Designing a nanobody against a bacterial thioesterase domain

An arginine, with a long aliphatic stem and a positively charged tip, marks the strands that form this site on a bacterial thioesterase domain-containing protein. All structures and binding effects here were computed, not measured, and may be mistaken.

Target sequence: MERKQIARGHYLFAQANSLAVALIDAPVVLTGSARVRYKRPVQLGERVIAKAVVKVQKGNTYLISVYSYVEQDLVFKGQFIVTVPK

Starting nanobody: QVQLVESGGGSVQAGGSLRLSCVASGDVSSIYVLGWFRQAPGKEREGVAALLRHFGITYYADSVKGRFTVSLDNAKNTVYLQMNSLKPEDTALYYCAAAVWIDDDTLPPEDYDYWGQGTQVTVSA

The predicted pose of the binder on its target:
């Protein structure tokens, strides 16, 4: 028996955080804080495309915005404060 | 849950100065933006100044640039608004506000999640 399933919010967060860290070209990148907004539930089988941009940078600290879409629908957005340790 | 409490309002003659304070408490680690707003009787609430907490970057409304300075004491979780060269048109109820999010424009009031009760500033001619 198949059941309708919804992708868990932690998948969206993990994808977004991994992208935010990967955006910074450094061997070690630490996420210091994150803020997220889930715009709608994501159903099992929907393909999520995350897009990230460095919104603010000063010194070794970055604010990275991540917007995640299913097709043209915004389903998640996050802002991540990440740092590169010395 | 963030609480904001303003103080330092009062009456002053034109050309004078005041320093407003706003103490944040509760889940203060969630705050990305601290801002000051004002509302005069019969007018819409308008952004005055904002500060990006983690970066120290500041924004000001054109009407207050060069006269007002926003600053933050992270140790006390207190944001200040130093208001110099005050004019009668600066008369308003001043609000402290906090946002857990950074948008492209940090002065619109709809982008802020938490608000103080306000402190009155009155500037007489």
């Amino acid at each position: 028996m198949e059941r309708k399933q919804i992708a868990r919010g932690h998948y969206l967060f993990a994808q977004a955080n991994s992208l935010a860290v990967a955006l910074i070209d450094a061997p070690v990148v630490l996420t210091g804080s994150a803020r997220v907004r889930y715009k709608r539930p994501v159903q099992l089988g929907e393909r999520v495309i995350a897009k990230a941009v460095v919104k603010v940078q000063k010194g070794n600290t970055y604010l990275i915005s991540v917007y995640s879409y299913v097709e043209q629908d915004l389903v998640f957005k996050g802002q991540f404060i990440v740092t590169v340790p010395k | 849950q963030v609480q904001l409490v303003e103080s330092g309002g009062g009456s002053v003659q034109a050309g004078g100065s005041l320093r407003l304070s706003c103490v944040a408490s509760g889940d203060v680690s969630s705050i990305y933006v601290l801002g000051w707003f004002r509302q005069a009787p019969g007018k819409e609430r308008e952004g005055v100044a904002a500060l990006l907490r983690h970066f120290g970057i500041t924004y000001y409304a054109d009407s207050v640039k060069g006269r007002f300075t926003v600053s933050l004491d992270n140790a006390k979780n207190t944001v200040y608004l130093q208001m110099n060269s005050l004019k009668p048109e600066d008369t308003a109820l001043y609000y402290c506000a906090a946002a857990v999010w950074i948008d492209d424009d940090t002065l619109p009031p709809e982008d802020y999640d938490y608000w103080g009760q306000g402190t009155q500033v009155t500037v007489s001619a």

Numbering runs sequentially along each chain, without an antibody scheme. In the starting model, the binder's Y32 (CDR1) and W101 (CDR3) both lay against that arginine, target R35. Binder F55 (CDR2) rested near target V56 and L63, and binder D104 formed a salt bridge with target K55. Every edit below was made to the binder's running best, initially the starting sequence.

1. W101H was predicted to destabilize the complex. The CDR3 tryptophan had covered target R35, V36, R37, K77, G78 and Q79, whereas the histidine design could not be placed reliably. A smaller, more polar ring probably could not span that surface. The starting design remained the running best.

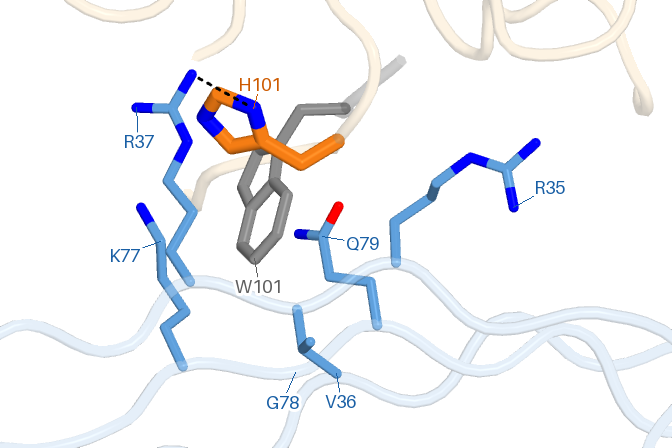
W101H beside target R35, R37, K77 and Q79, with the old side chain gray, the new one orange and target residues blue. Dashes in these pictures mark polar contacts in a single prediction; the discussion ignores those that don't recur across predictions.

2. Y32W+P108I was expected to enhance affinity greatly and became the running best. In CDR1, tyrosine had hydrogen-bonded to target S33 and touched R35 and I81. Tryptophan gave up that bond but lay across S33, A34, R35, Q79 and I81, while binder F55 lost contact with I81. CDR3 position 108 made no lasting contact before or after. The broader ring is the likelier cause, although neither edit was tested alone.

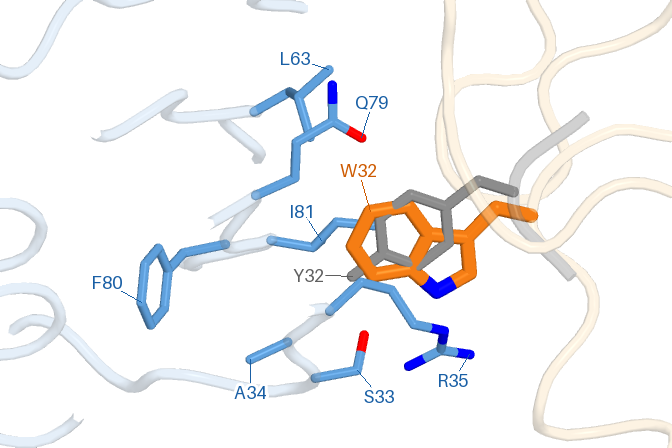
Y32W with target S33, A34, R35, Q79 and I81.

3. With W32Q+H54Y+I57L+P109A, the complex was predicted to be strongly destabilized. The edits removed the CDR1 indole, altered CDR2 residues touching target I81 and K58, and replaced a CDR3 proline with no persistent contact. No dependable binding mode emerged to separate their effects, and the design was dropped.

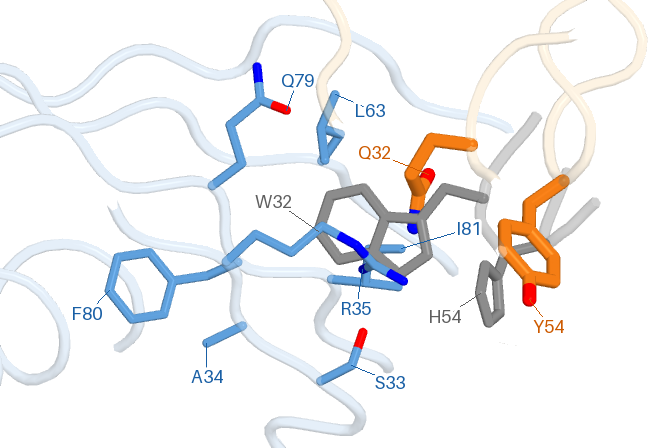
W32Q+H54Y near target R35, Q79 and I81.

4. S29G+S30T+W32E+D104T was expected to reduce affinity sharply and was set aside. Binder S29 had grazed target R35, and S30 had bonded to it through the backbone. The new contacts were uncertain, but glutamate near an arginine apparently could not offset a set of edits that removed both the indole and the salt bridge to target K55.

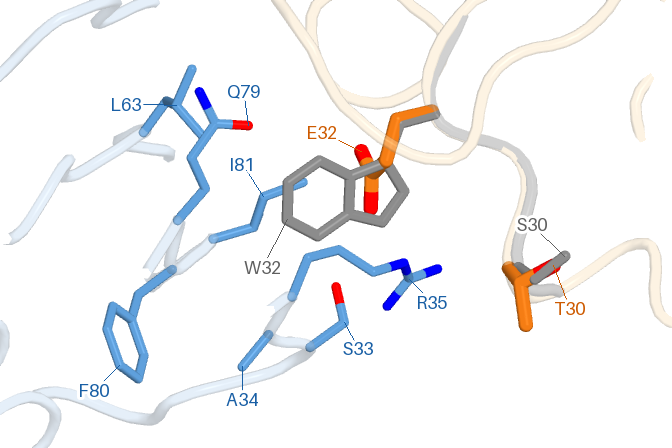
W32E+S30T laid onto the earlier pose, near target S33, R35 and I81.

5. S30Y left predicted affinity essentially unchanged, so serine stayed. Both residues made a backbone hydrogen bond to target R35. Such a bond needs no particular side chain, which may explain why a large ring made little difference.

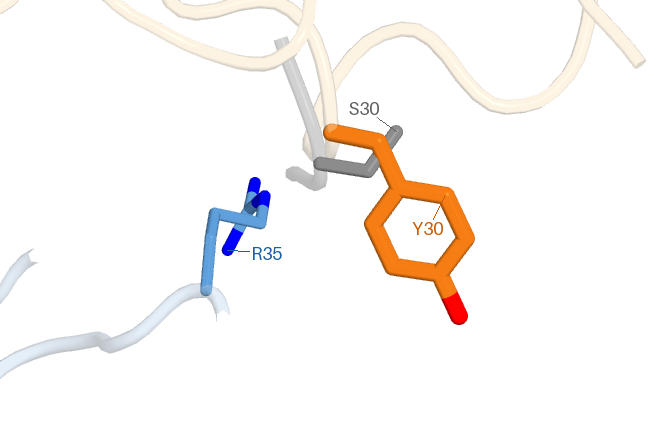
S30Y beside target R35.

6. For S30G+G56V+W101P+D104Y, the prediction was a severely destabilized complex, and nothing was kept. The design lost the CDR3 indole and the charge paired with target K55, and changed small residues beside target R35 and K58. Proline also constrains a loop's backbone, but with no trustworthy model, the cause remained open.

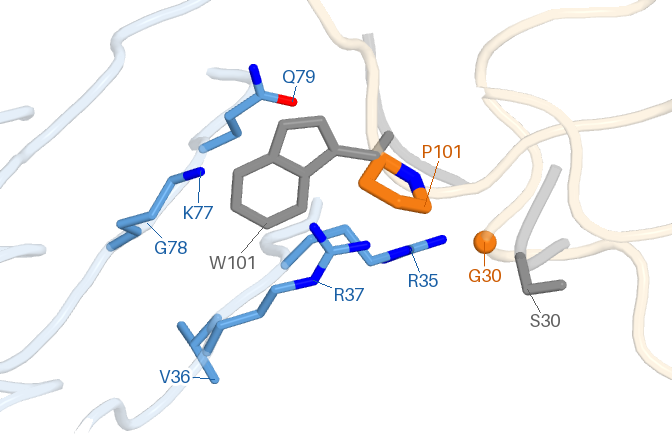
W101P+S30G laid onto the earlier pose, near target R35, R37 and Q79.

7. S30V+F55M+G56S+I57L was predicted to destabilize the complex greatly and was discarded. Binder F55 had nestled against target V56, T61, Y62 and L63, and together with G56 and I57 it had lined target K58. Flexible methionine may have filled that space less well than a flat ring, though the new arrangement was unresolved and the edits were confounded.

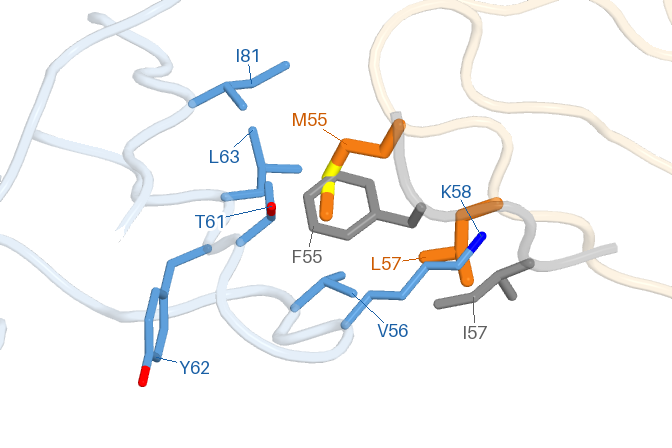
F55M+I57L near target V56, K58, T61 and L63.

8. W32F+F55Y+V100G+D104A was expected to reduce affinity steeply and was not retained. It shrank the CDR1 ring, added a hydroxyl at the largely nonpolar patch around target V56, loosened a CDR3 backbone bonded to target R35, and removed the salt bridge. No convincing complex was obtained, so keeping both positions aromatic was not enough in this combination.

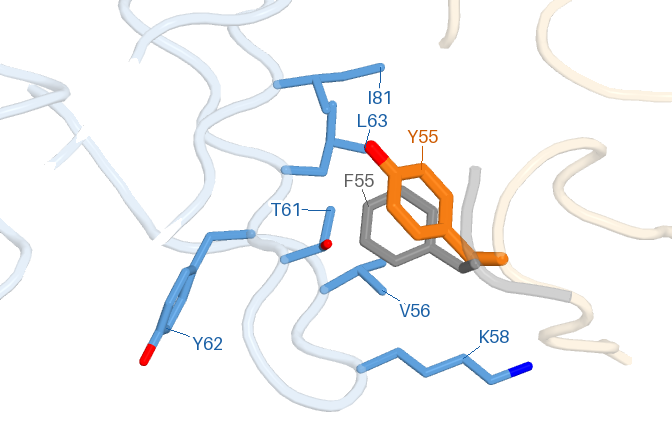
F55Y near target V56, T61, Y62 and L63.

9. W32Q alone was predicted to destabilize the complex substantially, and tryptophan stayed. Of the indole's partners, glutamine retained only target R35, and binder S30 lost its backbone bond to that arginine. The ring therefore seemed both to cover the strands and to steady its own loop. This edit could by itself have accounted for the loss in design 3.

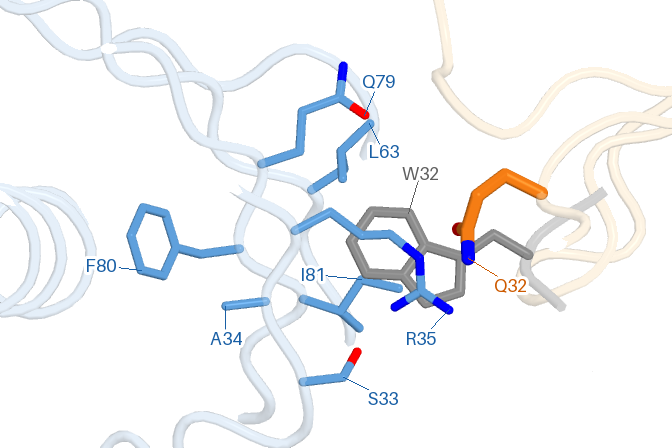
W32Q with target S33, A34, R35, Q79 and I81.

10. S30F+I31T+G56A+I102K brought a large expected reduction in affinity and went no further. In CDR3, I102 had touched target L63 and bonded to Q79 through the backbone. The other edits bordered target R35 and K58. Lysine plausibly suited a leucine neighbor poorly, especially on a positively charged face, but the model was too uncertain to show this.

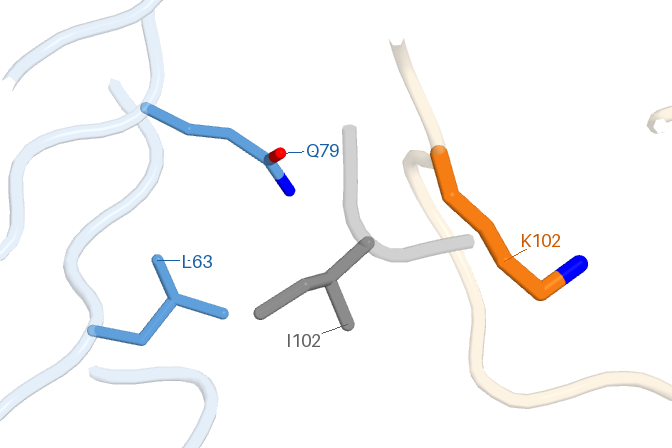
I102K beside target L63 and Q79.

11. T106K was predicted to stabilize the complex and joined the running best. Neither residue at this CDR3 position engaged the target consistently, so the contacts did not explain the gain.

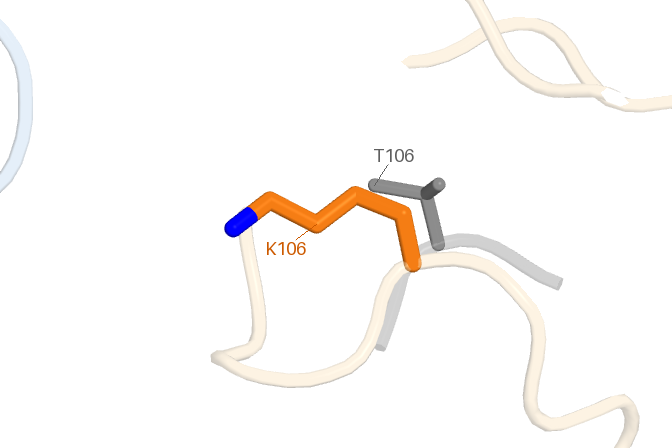
T106K, with no target residue close enough to be drawn.

12. F55L was expected to reduce affinity considerably and was rejected. Leucine kept target V56, T61 and the backbone bond to K58, and added contact with Q57 and K58, while binder I57 reached target V56. However, it lost target Y62 and L63. Being hydrophobic was evidently insufficient here, and the ring's reach across the patch probably mattered.

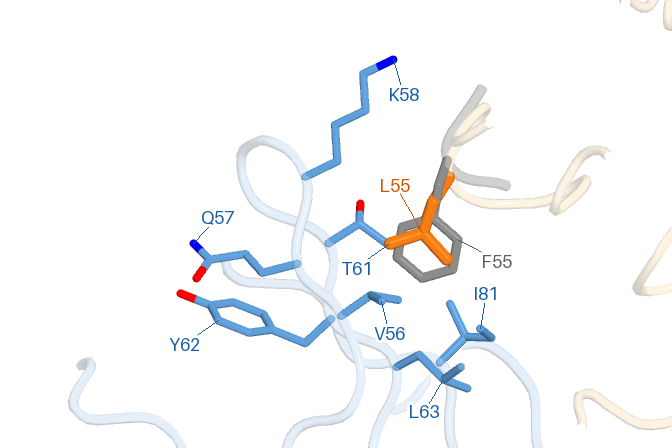
F55L with target V56, Q57, K58, T61, Y62 and L63.

13. W32Q+H54Y was predicted to destabilize the complex markedly, leaving the running best in place. Glutamine again touched only target R35, and both S30 and V100 of the binder lost their backbone bonds to it. Tyrosine at 54 met target I81 as histidine had, and did not rescue the missing indole.

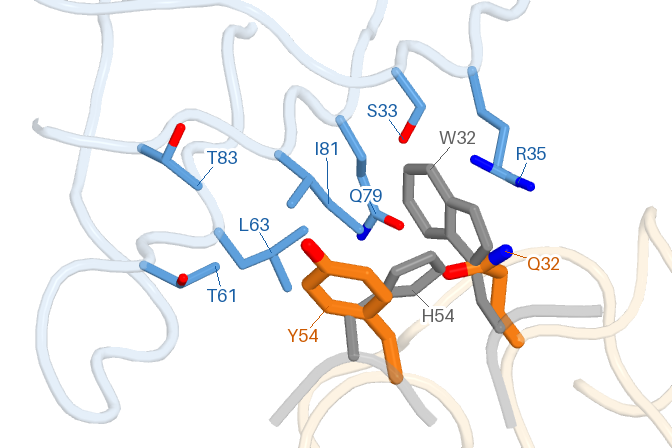
W32Q+H54Y with target S33, R35, Q79 and I81.

14. S29D+W32R+I57T+D103Y was expected to reduce affinity and was not adopted. Binder R32 hydrogen-bonded to target S33 and touched R35 and I81, but lost A34 and Q79 and brought its charge close to that of R35. D29 only brushed R35, T57 let go of target K58, and binder V100 lost its backbone bond. Y103 gained a hydrogen bond to target R37. The new polar bonds may have made this loss milder than that from W32Q.

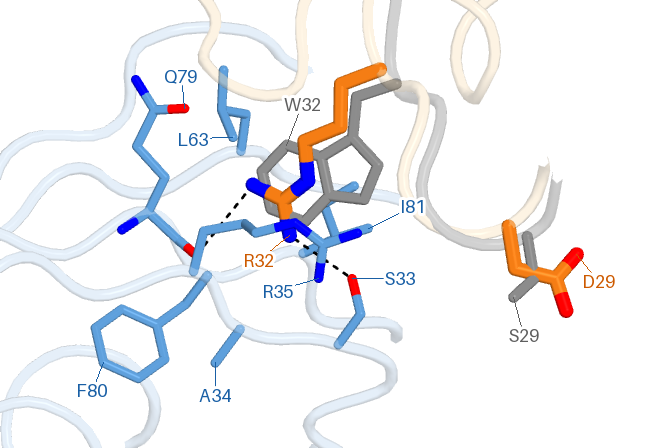
W32R+S29D near target S33, R35 and I81.

15. W32L was predicted to destabilize the complex greatly, so tryptophan was again kept. Leucine held target R35 and I81 but not S33, A34 or Q79, and binder W101 lost target V36. Since nonpolar leucine fared poorly, as polar glutamine had, the position appeared to need a broad, flat surface.

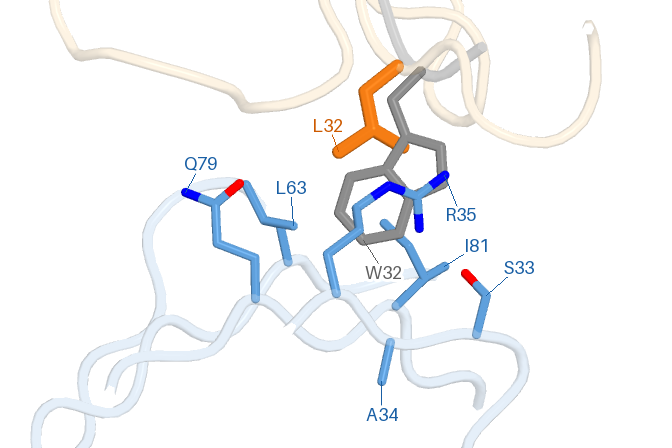
W32L with target S33, A34, R35, Q79 and I81.

16. S30Y, now alongside K106, again made no appreciable difference to expected affinity and was not carried forward. The backbone bond to target R35 persisted, and the ring added no contact.

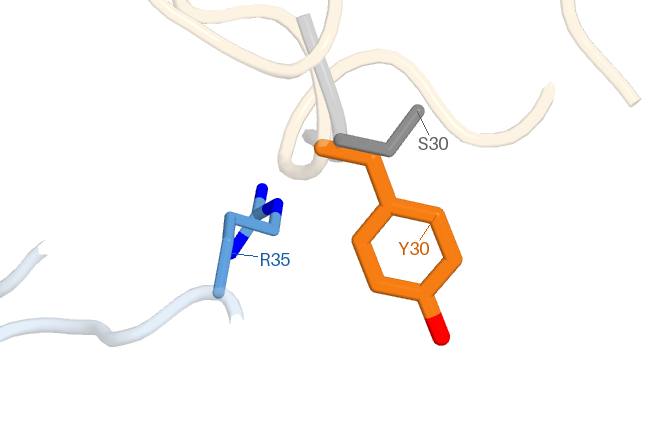
S30Y next to target R35.

17. H54A+G56N+V100T+D111H was expected to enhance affinity and became the running best. In CDR2, alanine still touched target I81, and N56 made a backbone hydrogen bond to target K58, which glycine had only skimmed. In CDR3, T100 preserved the backbone bond to target R35, while position 111 remained without a regular partner. The added bond was a plausible contributor, but no edit was isolated.

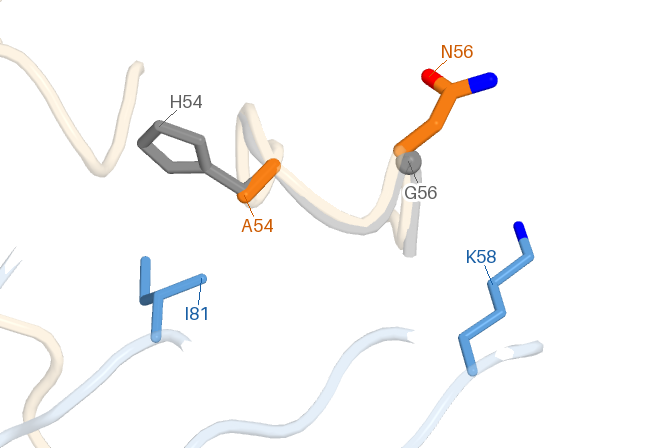
H54A+G56N beside target K58 and I81.

Design 17 was the overall best, carrying Y32W+H54A+G56N+V100T+T106K+P108I+D111H. Its predicted affinity was far above that of the start, with moderate confidence in the modelled interface.

Final nanobody: QVQLVESGGGSVQAGGSLRLSCVASGDVSSIWVLGWFRQAPGKEREGVAALLRAFNITYYADSVKGRFTVSLDNAKNTVYLQMNSLKPEDTALYYCAAATWIDDDKLIPEHYDYWGQGTQVTVSA

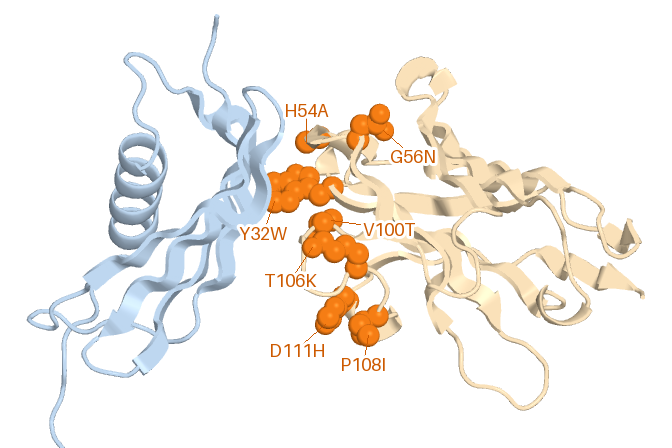
The final complex, with the target pale blue, the binder pale orange and side chains that differ from the start as orange spheres.

For this target, the predictions favored broad aromatic side chains laid across the strands: binder W32 over target S33 to R35, Q79 and I81, W101 over R35 to R37 and K77 to Q79, and F55 over V56 and T61 to L63. Every single edit to a smaller side chain at these positions was unfavorable.

Around those rings, the best model had backbone hydrogen bonds from binder positions 30 and 100 to target R35, from 55 and 56 to K58, and from 102 to Q79. Position 30 accepted serine or tyrosine, and 54 needed no ring. Binder I102 against target L63 and D104 paired with target K55 looked worth keeping, though neither was changed alone. Lysine was favored at 106 for reasons the contacts did not reveal. The predictions argued chiefly against trading the rings for aliphatic or polar side chains, and more tentatively against placing positive charge beside target R35.